Antibody Fv variants against glutaredoxin

The site on glutaredoxin, a small redox protein, mixes hydrophobic side chains with charged groups and exposed loop backbone. The chemical problem is to cover the greasy parts without stripping water from polar groups and leaving them unpaired.

Target sequence: MTQNDVMIYSLSTCSHCKSTKRLLNECSVAYDFVDVDLTTGDERKAILDDIKKINPNCTFPTIKINDRVIVGYKEQEIREALGIS

Starting Fv: VH: DVQLQESGPSLVKPSQTLSLTCSVTGDSHSDWFWSWIRKFPGNRLEYMGYVLVGGYKYYNPSLKSRISITRDTSKNQYYLDLNSVTTEDTATYYCANFDLDYWGQGTLVTVSA VL: DIVLTQSPATLSVTPGNSVSLSCRASQSIDKKLHWYQQKSHESPRLLIKYTSTLESGIPSRFRGRGRGTRFRLSINSVETEDFGMYFCQQSERQPRTFGGGTKLEIK

The predicted pose of the binder on its target:
Amino acid sequence: MTQNDVMIYSLSTCSHCKSTKRLLNECSVAYDFVDVDLTTGDERKAILDDIKKINPNCTFPTIKINDRVIVGYKEQEIREALGIS
Amino acid sequence: DVQLQESGPSLVKPSQTLSLTCSVTGDSHSDWFWSWIRKFPGNRLEYMGYVLVGGYKYYNPSLKSRISITRDTSKNQYYLDLNSVTTEDTATYYCANFDLDYWGQGTLVTVSA
Amino acid sequence: DIVLTQSPATLSVTPGNSVSLSCRASQSIDKKLHWYQQKSHESPRLLIKYTSTLESGIPSRFRGRGRGTRFRLSINSVETEDFGMYFCQQSERQPRTFGGGTKLEIK
């Protein structure tokens, strides 16, 4: 069974970012995340550059599931990308 | 390599809105977050909030929704509005980048009748 | 909010002597503690980031240490240009917060 590679680019104070994490936790889906507002310096700049390549509007959350990018908390799209319902 | 400069009135009356401008020059595009901080008489520093280039804004809850931070990308400026001021808002106001390693010179705003 | 408590409030020292300034956090901030110097009529100047990393151009007589809730800034062989205010600042949680400061003054 293939494990999904899930990354959440988030802000620690963003409600939609929290909702995304809550959904994945409730569905027992493993994920990595970074709270960009809690990073600094060159690390943050590199993360922001990576986000801009997949979401040029610079908004949060930006969610990468394998090769698919979902911008914002879109529960139905997230479930479809994970193969759950 | 980033330079920041605050501008705006030095005297504001109680109940009015304090409005300040931060002008950014130099390599300002390397970061998406820009902050406001203030220093009260007696040396207490307070982080007020930030604006993100994509439009997200974070405000310190201590300001009780009196605060607005906005940005004009075309002018490379960002703004602080603080509503319904009292004498307790008398402080030196700084703009800064997110890492707080680049600060403006600061501008003293006195709130007085 | 995470409260940072600095002590002492004022520290009097003769140039050439060494000092240590304390910053205590109300909850763990890991190593996300930064130190600033502010002289009269100047903006704060970042000295040390992430507890112990000296900012470019800061003299090696400044050293930071700590983890969790207890942090110290040491200045070996204080020089006359070192007098002023020192603030700690945490970046573990929003809102970011500052300590109340320590005034370093000539004895």

Every structure and every verdict on binding here is computed rather than measured. Binder residues are marked HC (heavy chain) or LC (light chain), and unmarked residues belong to the target. Numbering is sequential along each chain.

1. The variant is HC D31N/L52N/D99N with LC R93G. Both aspartates form salt bridges with R44, HC L52 packs against F60, and LC R93 grazes L38. In this binder, the changes are predicted to reduce binding sharply, so the starting design remains the current lead. No reliable pose emerges. Neutralizing both partners of R44 is a plausible cause, though the four changes cannot be separated.

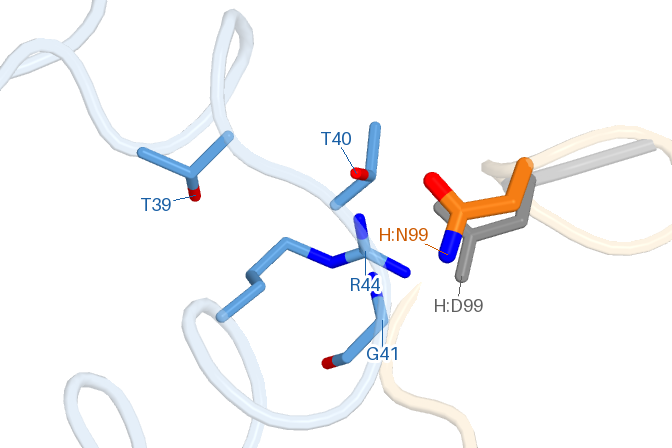
HC D99N is laid onto the starting pose near target T40, G41 and R44, with the old side chain gray, the new one orange and target residues blue. Here and below, any dashes link polar atoms that lie close in one sampled model; some don't hold up in repeat predictions, and the text doesn't count them.

2. HC F33L/L52S/G54D comes with LC Y50E. HC F33 lies against L11, V36 and L48, HC L52 meets F60, HC G54 skims N57 to T59, and LC Y50 hydrogen-bonds to T40. Versus the current lead, this variant is predicted to be a much weaker binder. Its placement is uncertain, but losing two aromatic rings while adding two acids may cost both packing and solvation.

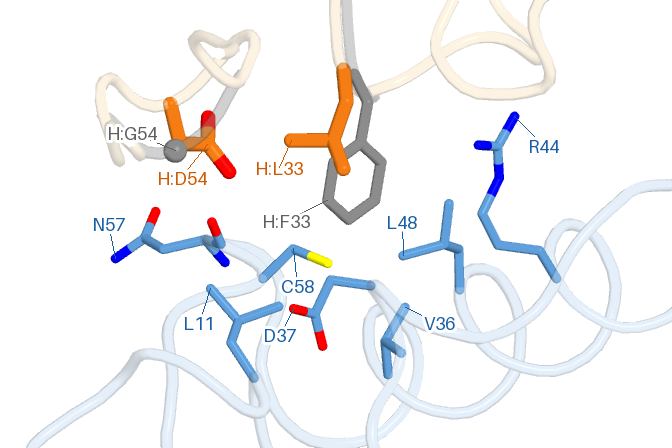
HC F33L/G54D is shown with target L11, V36, L48, N57 and C58.

3. HC S30G/F98L is combined with LC E92R/Q94M. HC F98, in CDR-H3, rests on D37 and R44, and LC Q94 on T13. HC S30 and LC E92 only brush K45 and L38, respectively. Under these changes, predicted affinity goes up, and the variant becomes the current lead. The new leucine and methionine keep their predecessors' partners. HC Y50 gains a hydrogen bond to T13, and HC Y56 gains packing there and a bond to the C14 backbone, while HC F33 leaves L48. A closer fit to the T13 loop may explain the gain.

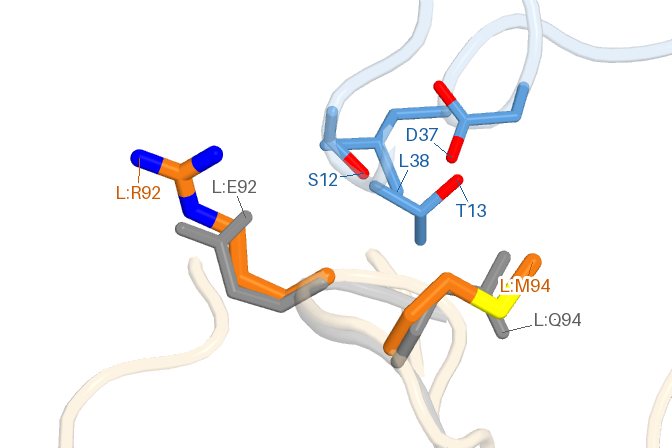
LC Q94M/E92R is shown with target S12, T13, D37 and L38.

4. LC K32R replaces a CDR-L1 lysine that hydrogen-bonds to the L38 backbone. The modelled complex is likely no different in strength from that of the current lead, which keeps its lysine. Arginine makes the same bond, suggesting that either basic donor serves.

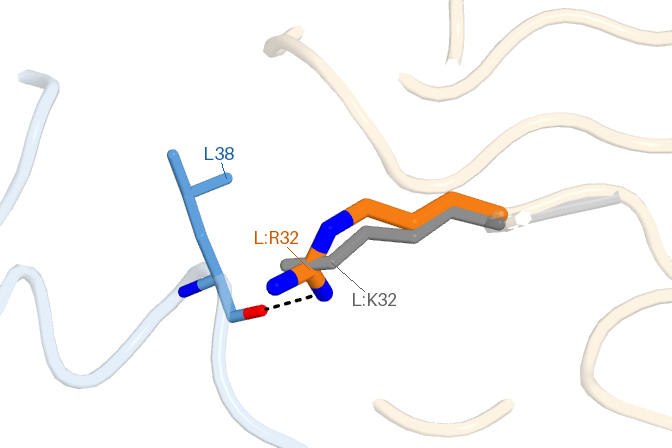
LC K32R is shown beside target L38.

5. HC L52F/G54N/Y58F, all in CDR-H2, comes with LC R93Q. HC L52 contacts F60 and HC Y58 contacts T13, while HC G54 skims N57 to T59 and LC R93 grazes L38. In summary, this is a predicted improvement, and all four changes carry forward. HC F52 spans L48, C58 and F60, HC N54 hydrogen-bonds to the C58 backbone, and HC F58 stays on T13. HC Y50 picks up D37 as LC R96 loses its bond to that residue, and HC W32 and HC Y56 shed some packing. Wider hydrophobic coverage and the new backbone bond probably contribute, though neither is isolated.

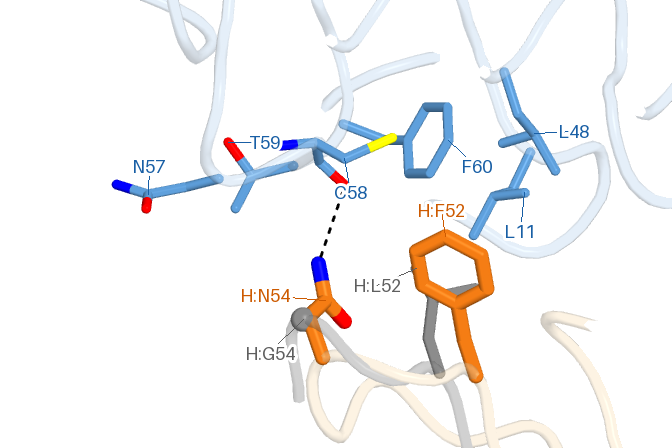
HC L52F/G54N is shown with target L48, N57, C58 and F60.

6. The variant is HC F33L/D99N with LC S91A/R96G. HC F33 sits against L11, V36, D37 and R44, and HC D99 engages T40, the G41 backbone and R44. The two LC residues make only glancing contact. In this binder, the set greatly reduces computed binding and is dropped. With no dependable pose, loss of the ring and of the charge facing R44 are only suspects.

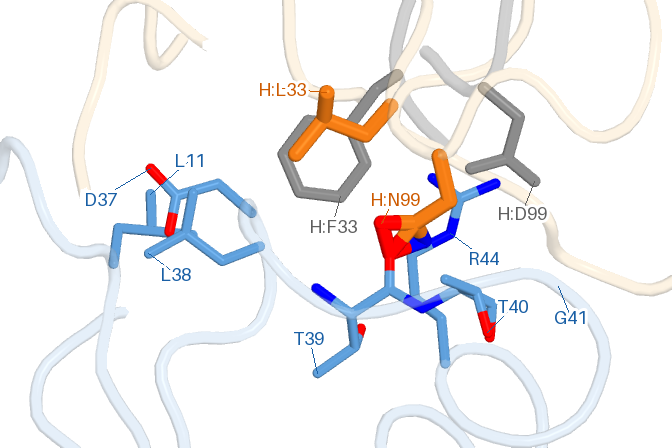
HC D99N/F33L is shown with target L11, D37, T40, G41 and R44.

7. HC W32S/Y50Q/F52G/L98V alters all three heavy-chain loops. HC W32 covers L48, K52 and C58, HC Y50 bonds to T13 and D37, HC F52 covers L48, C58 and F60, and HC L98 meets D37 and R44. Against the current lead, this variant is expected to bind far more weakly. The model cannot place it with confidence. Shrinking four contact residues at once probably leaves too little complementary surface.

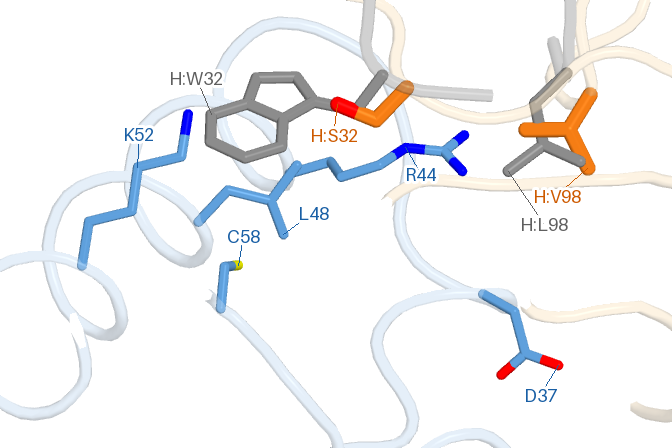
HC W32S/L98V is shown with target D37, R44, L48, K52 and C58.

8. HC F33V/Y50D/D99I is paired with LC R96K. HC F33 contacts the L11 and V36 patch, HC Y50 bonds to T13 and D37, HC D99 pairs with R44, and LC R96 just reaches D37. Under these changes, predicted affinity falls steeply, and the current lead stands. The pose is unresolved. Possible penalties include an acid near D37, a missing salt bridge and lost aromatic packing.

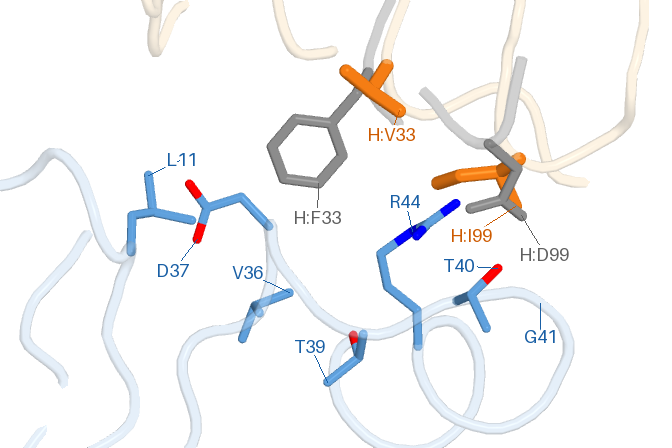
HC D99I/F33V is laid onto the earlier pose near target L11, V36, T40 and R44.

9. HC W32E replaces the CDR-H1 tryptophan lying against L48, K52 and C58. The complex is predicted to be much tighter than with the current lead, and this variant takes over. Glutamate forms a salt bridge with K52, while the tryptophan's packing disappears and HC F33 slips off D37. The gain belongs to this single change, and suggests that pairing with the lysine's charge is worth more here than covering it with a ring.

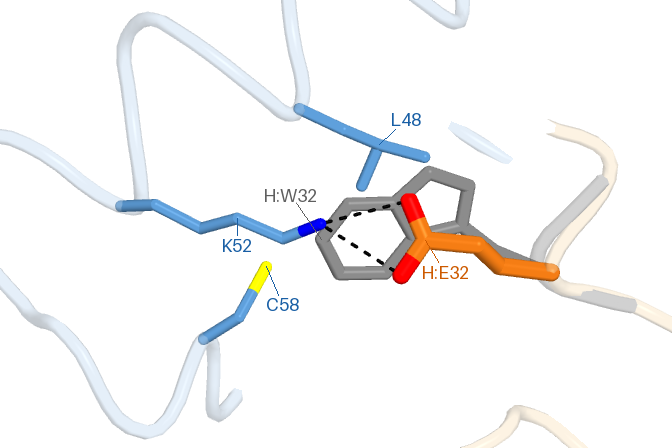
HC W32E is shown with target L48, K52 and C58.

10. LC R92I changes a CDR-L3 residue that scarcely reaches L38. In summary, the change is computed to be neutral, and arginine stays. Isoleucine is equally peripheral, although LC R96 regains a bond to the D37 backbone. This side chain probably lies too far out to matter much.

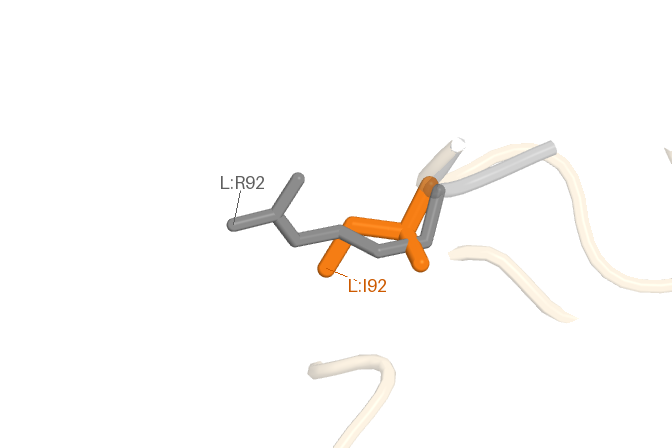
LC R92I is shown, with no target residue close enough to draw.

11. HC E32D shortens the acid paired with K52 by one methylene. In this binder, the change reduces predicted binding, so glutamate is retained. Aspartate still forms the salt bridge, but HC N54 loses its bond to the N57 backbone. The shorter reach may make it harder to satisfy both contacts together.

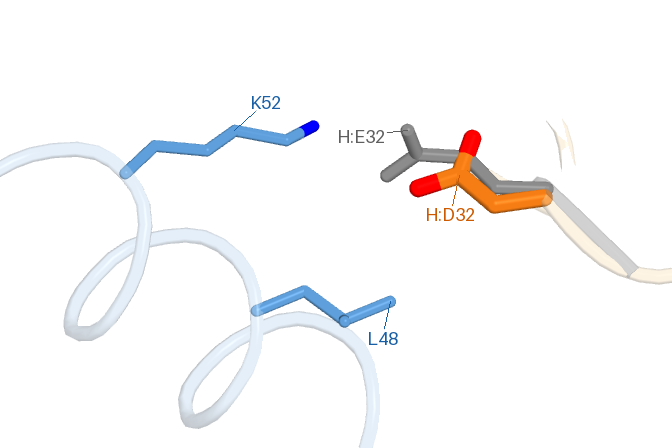
HC E32D is shown with target L48 and K52.

12. HC F52R/F58L/D99N comes with LC M94F. HC F52 covers L48, C58 and F60, HC D99 pairs with R44, and HC F58 and LC M94 both lean on T13. Versus the current lead, this variant is modelled as a far weaker binder and is set aside. No trustworthy pose results. A charge on the hydrophobic patch and the loss of the acid facing R44 could each contribute.

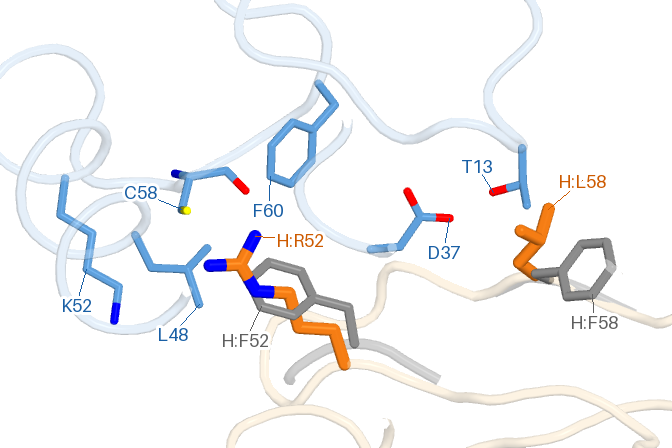
HC F52R/F58L is laid onto the earlier pose near target T13, L48, K52, C58 and F60.

13. HC L98N puts an amide in place of the leucine resting on D37 and R44. Under this change, computed affinity drops sharply, and leucine stays. Asparagine keeps contact with R44 and bonds to the T39 backbone, but no longer packs against D37. HC N54 also loses its N57 bond, though some packing appears elsewhere. The position seems to prefer nonpolar bulk, and the new bond may not repay the cost of desolvating an amide.

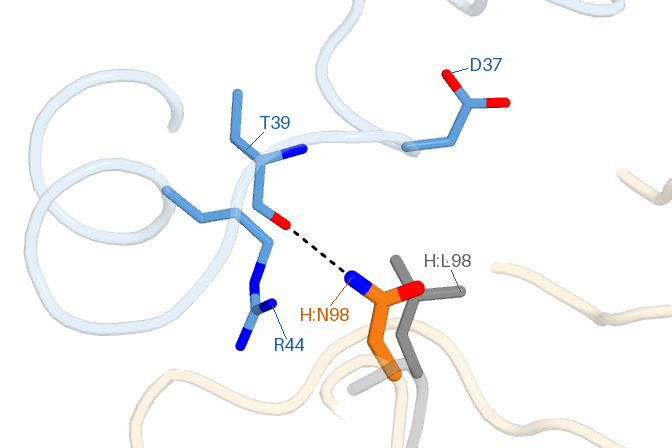
HC L98N is shown with target D37, T39 and R44.

14. The variant is HC G30S/F58L/L98E with LC R92H. HC F58 contacts T13, and HC L98 contacts D37 and R44, while HC G30 brushes K45 and LC R92 brushes L38. The complex is predicted to be far looser than with the current lead, which is kept. Its geometry is uncertain. Glutamate beside D37 may be repelled despite the nearby R44, but the other changes could share the blame.

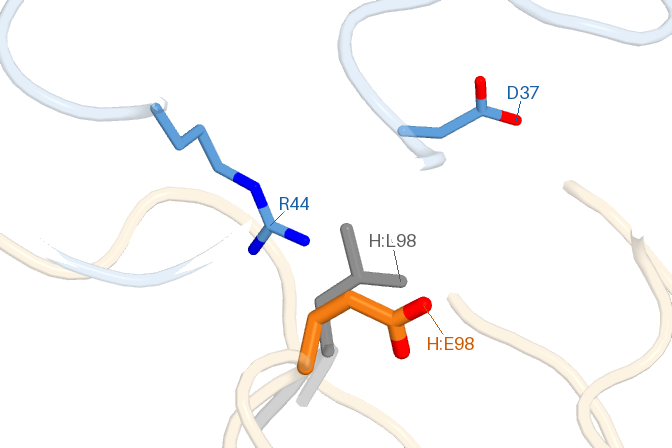
HC L98E is shown with target D37 and R44.

15. HC E32R/F33Y/Y50L/F52G changes, in order, the partner of K52, the ring on L11, V36 and R44, the tyrosine bonded to T13 and D37, and the ring on L48, C58 and F60. In this binder, the set is expected to cut binding severely and is not adopted. No pose is convincing. Arginine facing K52 is plausibly repulsive, and the lost hydrogen bonds and packing may add to the damage.

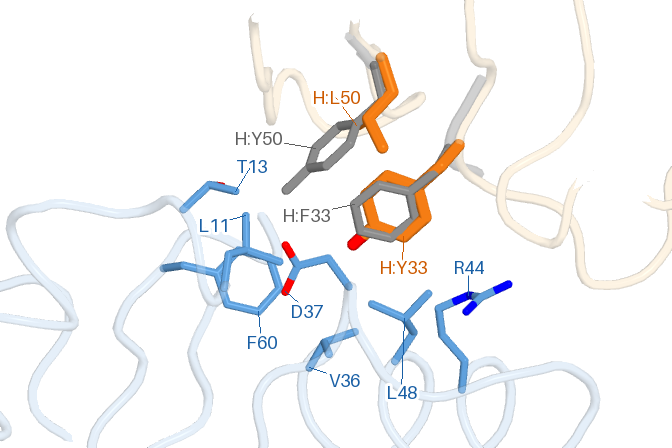
HC F33Y/Y50L is laid onto the earlier pose near target L11, T13, V36, D37 and R44.

16. HC N54S shortens the residue hydrogen-bonded to the backbone of N57 and C58. Versus the current lead, this variant is predicted to be the weaker binder, so asparagine remains. Serine only grazes both residues, probably because its hydroxyl cannot reach as far as the amide.

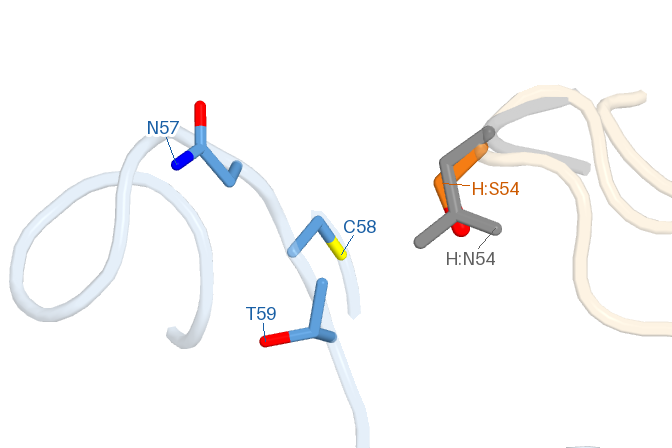
HC N54S is shown with target N57, C58 and T59.

The best design is variant 9, which carries HC S30G/W32E/L52F/G54N/Y58F/F98L and LC E92R/R93Q/Q94M. It is predicted to bind far better than the start, with a confidently modelled interface.

Final Fv: VH: DVQLQESGPSLVKPSQTLSLTCSVTGDSHGDEFWSWIRKFPGNRLEYMGYVFVNGYKFYNPSLKSRISITRDTSKNQYYLDLNSVTTEDTATYYCANLDLDYWGQGTLVTVSA VL: DIVLTQSPATLSVTPGNSVSLSCRASQSIDKKLHWYQQKSHESPRLLIKYTSTLESGIPSRFRGRGRGTRFRLSINSVETEDFGMYFCQQSRQMPRTFGGGTKLEIK

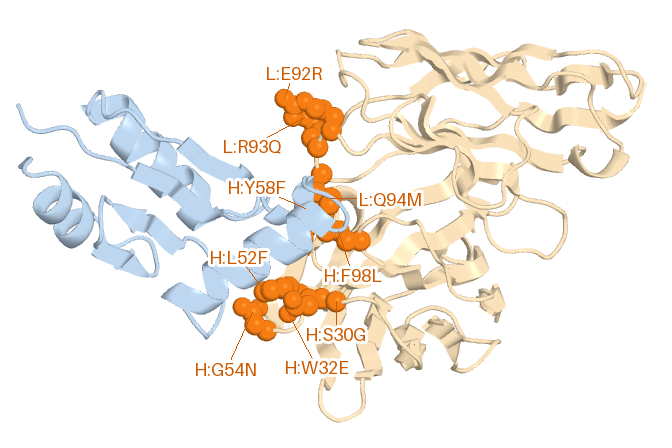
The whole final complex is shown with the target pale blue, the binder pale orange and side chains that differ from the start as orange spheres.

The predictions favor acids facing the target's basic residues: glutamate at HC 32 for K52, and aspartate at HC 99 for R44. They favor nonpolar packing nearby, with phenylalanine at HC 33 on L11 and V36, phenylalanine at HC 52 on L48, C58 and F60, and leucine at HC 98 against D37 and R44. Asparagine at HC 54 bonds to the N57 and C58 backbone, while tyrosines at HC 50, HC 56 and LC 50 supply hydrogen bonds around T13, D37 and T40. HC F58 and LC M94 add packing on T13.

Single changes support the choices at HC 32, 54 and 98, whereas the others rest on modelled contacts and grouped changes. LC 32 accepts lysine or arginine, and LC 92 arginine or isoleucine. The predictions argue against shortening HC 32 or HC 54 and against making HC 98 polar. Less directly, they disfavor neutralizing HC 99 or removing the rings at HC 33, 50 and 52.